The target was the ubiquitin-like domain of rat Elongin-B: MDVFLMIRRHKTTIFTDAKESSTVFELKRIVEGILKRPPEEQRLYKDDQLLDDGKTLGECGFTSQTARPQAPATVGLAF

The starting binder was a nanobody (VHH) of 123 residues: EVQLLESGGGEVQPGGSLRLSCAASGFTVSSYAMSWYRQAPGKQREWVSTILSSGATRYAESVKGRFTISRDNAKNTLYLQMSSLRAEDTAVYYCARSEGGGAVKLDGEGMVWGQGTLVTVKP

The two are predicted to dock like this:
């Protein structure tokens, strides 16, 4: 199932979809393609919680029912 | 060579409708995130709408419910159906392809751009 995400850092916003079964690390690869910073330099957050690279987006609480195209879930990004 | 050619702009009365087209060549539109942006005179270019390679769509709040982005994969063409047009919709509209594949940075950085088509909403 697809989840829809707004990945946000300061004034930067990246809109993307991903599989609920994909990992946080794979999401960092998407960020790398856009912002040119490798996954090891990235920290991703759901609210205040740092997300572990090996967890799926579904395990982090991103579901296709709550992360929809017109109401995407927000992922915080820091370097 | 990658090219994007917008058409369909023109003058329209408030409340009217217009359909913009963006003929793409050199790539397959369904393989990329495709977007419309617009730039009013004296303003910065702003994001209007995106269709992801998956087919999912998202709209700027100012156009939600009035504009519809779509594509015709057989014609390799992106569309923007505009309805309930208002004076503040007057702008040059640009078709854009994301260089990041299936994701889009909403400020428009890293895009391949078309030449633009003018939409004027006048009473």
């Amino acid at each position: 199932m697809d989840v829809f995400l707004m990945i946000r850092r300061h004034k930067t916003t990246i809109f993307t979809d991903a599989k609920e079964s994909s990992t946080v690390f794979e999401l960092k690869r998407i960020v790398e393609g856009i912002l040119k910073r490798p996954p090891e330099e990235q920290r991703l957050y759901k609210d205040d919680q740092l997300l572990d690279d090996g967890k799926t987006l579904g395990e982090c609480g991103f579901t296709s029912q709550t992360a929809r195209p017109q109401a995407p879930a927000t992922v915080g990004l820091a370097f | 060579e990658v090219q994007l050619l917008e058409s369909g702009g023109g003058e329209v009365q408030p409340g009217g409708s217009l359909r913009l087209s963006c003929a793409a060549s050199g790539f397959t539109v369904s393989s990329y995130a495709m977007s419309w942006y617009r730039q009013a005179p004296g303003k910065q270019r702003e994001w209007v709408s995106t269709i992801l390679s998956s087919g999912a769509t998202r709209y700027a709040e100012s156009v939600k419910g009035r504009f519809t982005i779509s594509r015709d994969n057989a014609k390799n063409t992106l569309y923007l159906q505009m309805s309930s047009l208002r004076a503040e919709d007057t702008a040059v509209y640009y078709c854009a392809r994301s260089e990041g594949g299936g994701a889009v940075k909403l400020d428009g950085e890293g895009m391949v751009w078309g030449q633009g088509t003018l939409v004027t909403v006048k009473p």

Residues are numbered sequentially along each chain, not by an antibody scheme. The site on the target spanned strand residues Asp2, Phe4, Met6 and Thr12 through Asp17, helix residues Ile30, Ile34 and Leu35, and loop residues Pro69, Gln70 and Pro72. Every structure and every verdict on binding here was computed, not measured. Each mutant was built on the best design so far, the incumbent, and compared with it.

## S54Y

The first replacement put tyrosine in place of Ser54 in CDR2, whose contacts were unknown because the starting design could not be placed reliably on the target. With S54Y, predicted binding came out weaker than for the incumbent. The mutant's placement was also uncertain, so no contact explained the result.

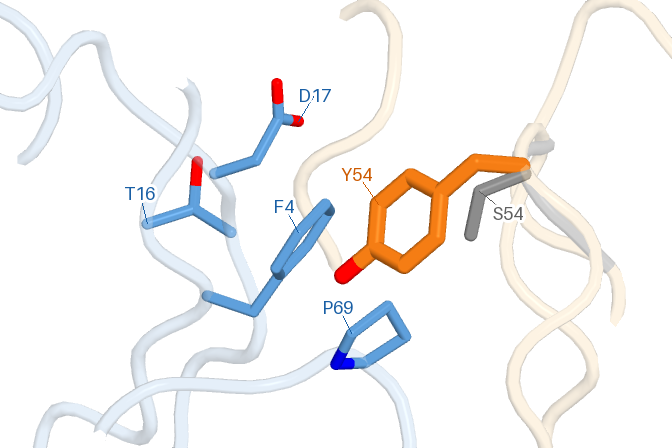
S54Y near target Phe4, Thr16, Asp17 and Pro69, with the old binder laid onto the new pose (old side chain gray, new orange, target residues blue). Throughout, dashed lines are the polar contacts of just the one model drawn; the text follows the consensus of the predictions, so the two can differ.

## G102N

Gly102 in CDR3, likewise without assignable contacts, became asparagine. The binder carrying G102N was predicted to outperform the starting design and became the incumbent. It had a defined pose, in which Asn102 made a backbone hydrogen bond to target Thr16 and another hydrogen bond to Asp17. These bonds, along with the loss of glycine's flexibility, may have settled the loop against the strand.

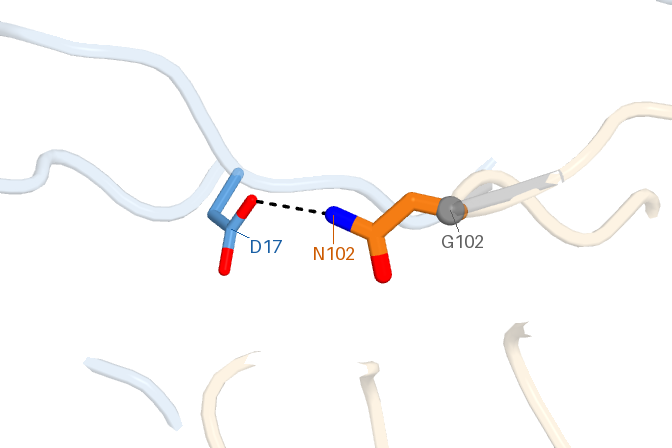
G102N beside target Asp17.

## A103V

Ala103 in CDR3, which rested against Ile34 of the target helix, was enlarged to valine. Upon A103V, the modelled complex formed far less readily. No reliable pose remained, suggesting that the space beside the helix could take a methyl group but not a branched side chain.

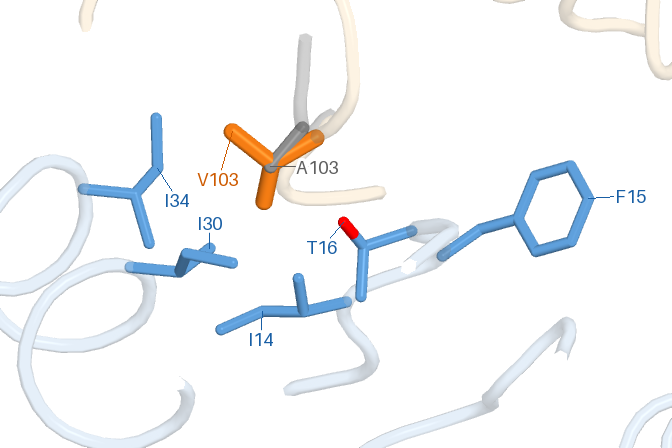
A103V among target Ile14, Phe15, Thr16, Ile30 and Ile34.

## T50R

Arginine replaced Thr50, a CDR2 residue that grazed target Phe15. With T50R, computed binding was weaker than for the incumbent. The binder's placement became uncertain, perhaps because a long, charged side chain was hard to accommodate beside the aromatic ring.

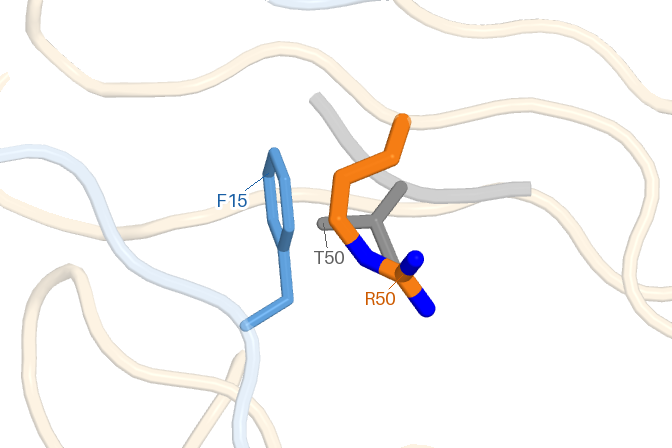
T50R beside target Phe15.

## G100I

Gly100 in CDR3, in faint contact with target Gly33 and Ile34, became isoleucine. This mutant roughly matched the incumbent in predicted binding and was not kept. Ile100 lay against target Gly33, but binder Leu52 lost its packing with target Thr16, as did binder Val104 with target Phe15. The gain and the losses may have cancelled.

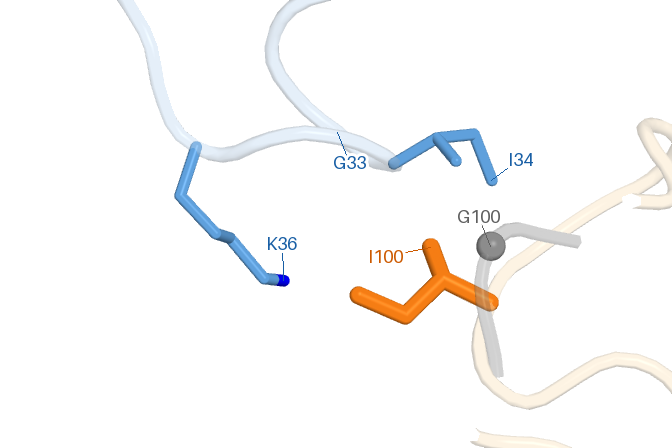
G100I near target Gly33, Ile34 and Lys36.

## L106S

Serine replaced Leu106 in CDR3, which leaned on target Thr13 and shared a backbone-to-backbone hydrogen bond with it. Upon L106S, the complex was predicted to form less readily, and no dependable pose emerged. Serine can make the same backbone bond, so the missing nonpolar bulk was the likelier cause.

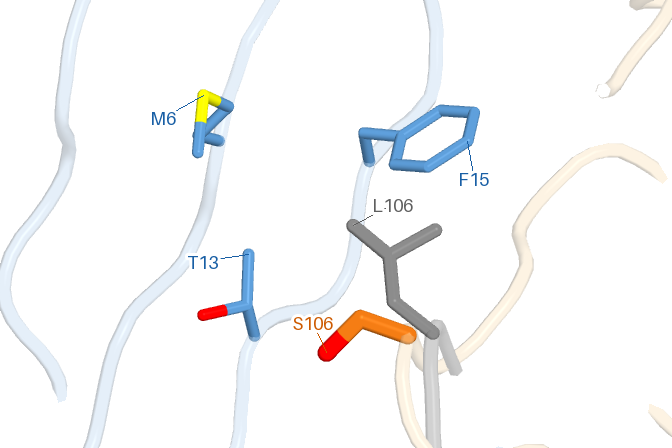
L106S near target Met6, Thr13 and Phe15.

## A56G

Ala56 in CDR2, packed against target Phe4 and Pro69, was trimmed to glycine. With A56G, predicted binding came out far stronger, and the replacement joined G102N in the incumbent. Gly56 only brushed those two residues. Less contact can be an advantage: removing the methyl may have relieved crowding, or allowed a backbone shape that alanine disfavors.

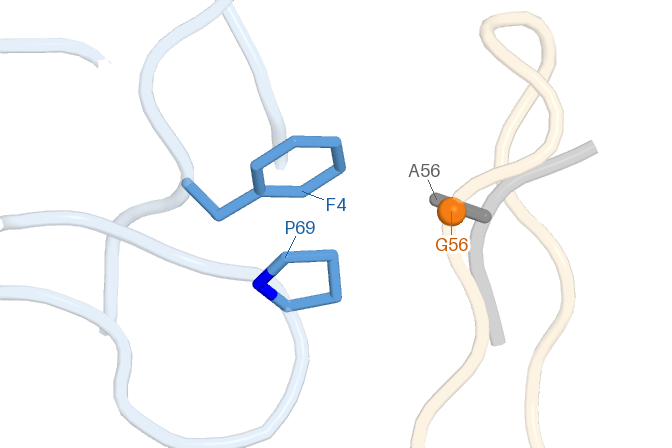
A56G beside target Phe4 and Pro69.

## V104D

Val104 in CDR3 met target Phe15 through both packing and a hydrogen bond between their backbones. The binder carrying aspartate there fell far short of the incumbent in predicted binding. It could not be docked with confidence, plausibly because burying a carboxylate against a phenyl ring means shedding water with little in return.

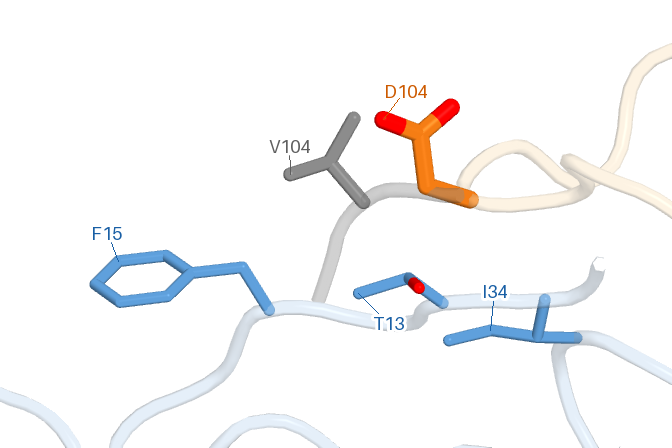
V104D near target Thr13, Phe15 and Ile34.

## V104R

The same valine, seated on target Phe15, was next exchanged for arginine. Upon V104R, the modelled complex formed far less readily than the incumbent's, again without a trustworthy pose. Since both charges fared badly, the position seemed to need a nonpolar side chain.

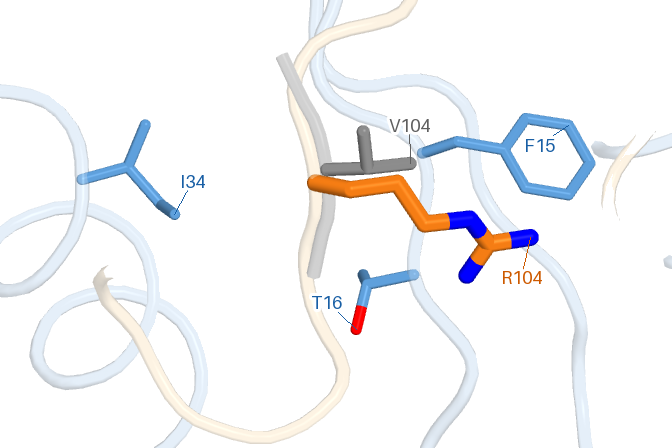
V104R near target Phe15, Thr16 and Ile34.

## K105W

Lys105 in CDR3, lying against target Thr12, Ile34 and Leu35, became tryptophan. With K105W, computed binding was weaker than for the incumbent. Trp105 kept the same partners, and binder Leu106 even gained packing with target Met6 and Phe15. The contacts did not explain the decline, though the rigid ring may have fitted awkwardly.

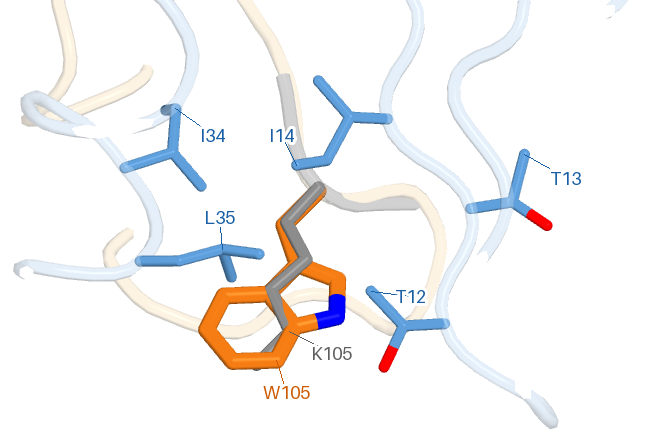
K105W among target Thr12, Thr13, Ile14, Ile34 and Leu35.

## R58E

Glutamate reversed the charge of Arg58, a CDR2 residue resting on target Met6, Phe15 and Pro72. The binder carrying R58E was predicted to bind about as well as the incumbent, which stayed in place. Glu58 preserved that packing, while binder Leu106 added contact with target Met6. The sign of the charge apparently mattered little on this nonpolar patch.

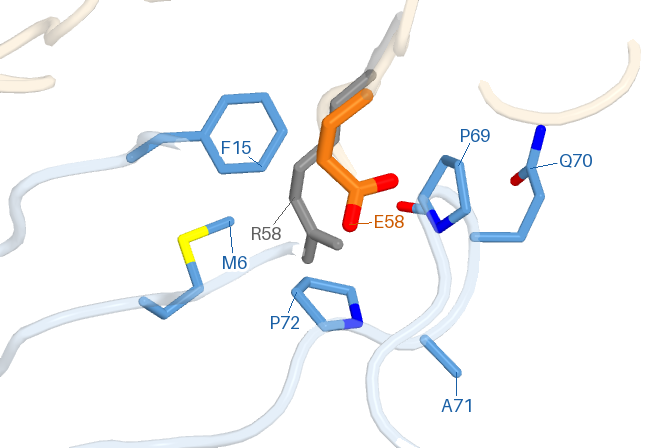
R58E near target Met6, Phe15 and the loop from Pro69 to Pro72.

## K105A

Lys105 was then cut back to alanine, removing most of the side chain that met target Thr12, Ile34 and Leu35. Upon K105A, the modelled complex formed about as readily, and the incumbent kept its lysine. Ala105 made only glancing contact with target Thr13, Ile14 and Ile34. Taken with the tryptophan mutant, this suggested that packing here contributed little and that extra bulk could interfere.

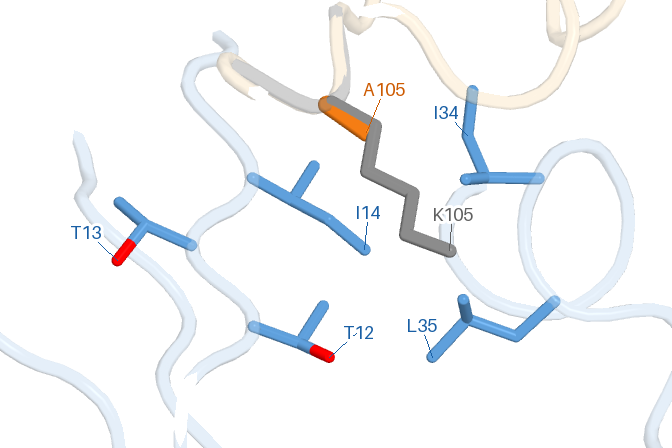
K105A among target Thr12, Thr13, Ile14, Ile34 and Leu35.

## N102K

Lysine replaced Asn102, the CDR3 residue hydrogen-bonded to target Thr16 and Asp17. With N102K, predicted binding came out weaker than for the incumbent. Lys102 formed a salt bridge with target Asp17 and packed against Ile30, and binder Ser54 gained a backbone hydrogen bond to that aspartate. The bond to target Thr16 was gone, however, and a flexible ion pair may have been worth less than asparagine's short, directed bonds.

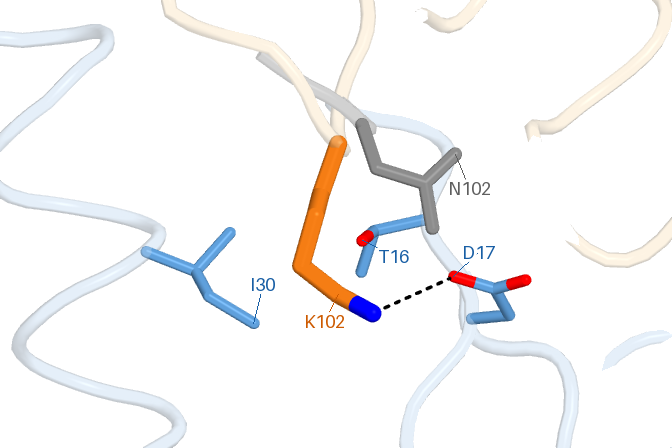
N102K near target Thr16, Asp17 and Ile30.

## S54N

Ser54 in CDR2, by now hydrogen-bonded to target Asp17, became asparagine. This mutant underperformed the incumbent by a wide margin in predicted binding and had no well-defined pose. Tyrosine had also lost ground here, so the position probably suited a small hydroxyl side chain better than a larger polar one.

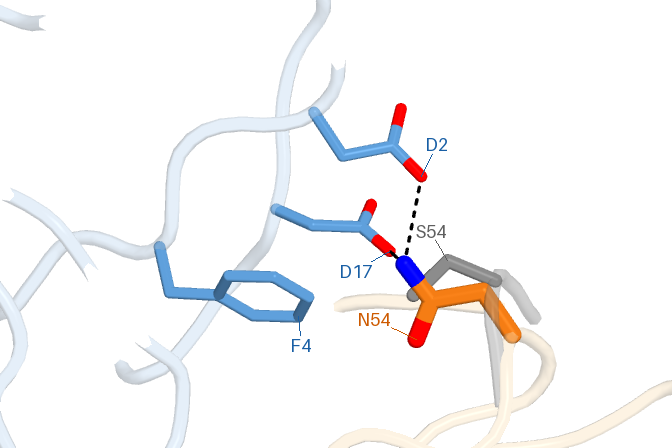
S54N near target Asp2, Phe4 and Asp17.

## R58Q

Arg58, still against target Met6, Phe15 and Pro72, was changed to glutamine. Upon R58Q, the complex was predicted to form more readily, and the replacement was carried forward with G102N and A56G. Gln58 retained the packing and added a hydrogen bond to the backbone of target Pro69. Its amide can donate to a backbone carbonyl, which glutamate cannot, while arginine may have been too long to do so.

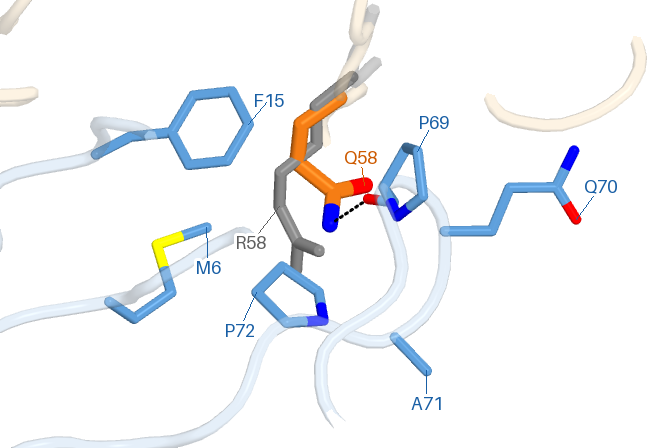
R58Q near target Met6, Phe15 and the loop from Pro69 to Pro72.

## G56A

Gly56 in CDR2, lightly touching target Phe4 and Pro69, was returned to alanine. With G56A, computed binding was weaker than for the incumbent. Ala56 restored the closer packing on both residues, so the apparent cost of this methyl persisted with glutamine at binder position 58.

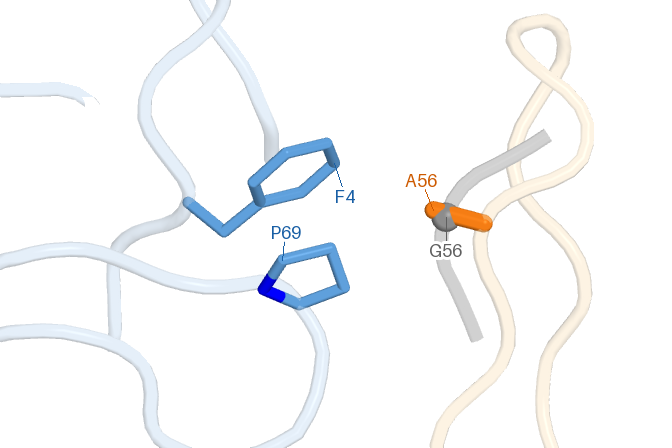
G56A beside target Phe4 and Pro69.

## V104I

Isoleucine added one carbon to Val104, the CDR3 residue packed against and backbone-bonded to target Phe15. The binder carrying V104I was predicted to underperform the incumbent. Both interactions survived, so the contacts offered no explanation. Alongside the charged replacements, the result hinted that size mattered here as well as nonpolar character.

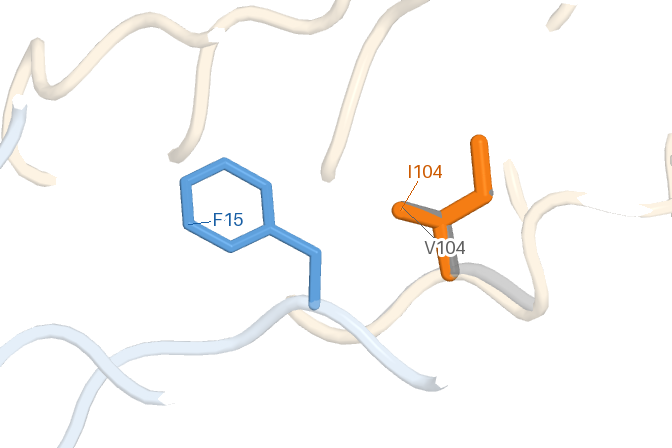
V104I beside target Phe15.

## The resulting design

The best design overall carried A56G, R58Q and G102N: EVQLLESGGGEVQPGGSLRLSCAASGFTVSSYAMSWYRQAPGKQREWVSTILSSGGTQYAESVKGRFTISRDNAKNTLYLQMSSLRAEDTAVYYCARSEGGNAVKLDGEGMVWGQGTLVTVKP

Its predicted binding was far better than that of the start, although the interface was modelled with only moderate confidence.

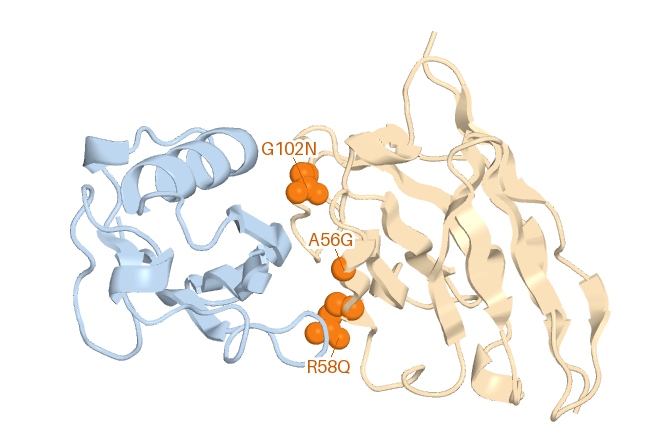
The whole final complex, with the target pale blue, the binder pale orange and the side chains that differ from the start as orange spheres.

The predictions favored a binder whose CDR3 ran along the target strand, with backbone hydrogen bonds from Leu106, Val104 and Asn102 to target Thr13, Phe15 and Thr16, respectively. They preferred nonpolar bulk at binder position 106, compact valine at 104, a small alanine at 103 facing target Ile34, and a short amide at 102 reaching target Asp17. In CDR2, they favored Thr50 and Leu52 against target Phe15, a serine at 54 bonding to target Asp17, glycine at 56, and a glutamine at 58 that both packed and bonded to the backbone of target Pro69.

They disfavored charge at binder position 104, lysine at 102, serine at 106, and the larger side chains tried at 50, 54, 56, 103, 104 and 105. On this surface, modelled binding benefited more from a close fit and well-placed hydrogen bonds than from added bulk.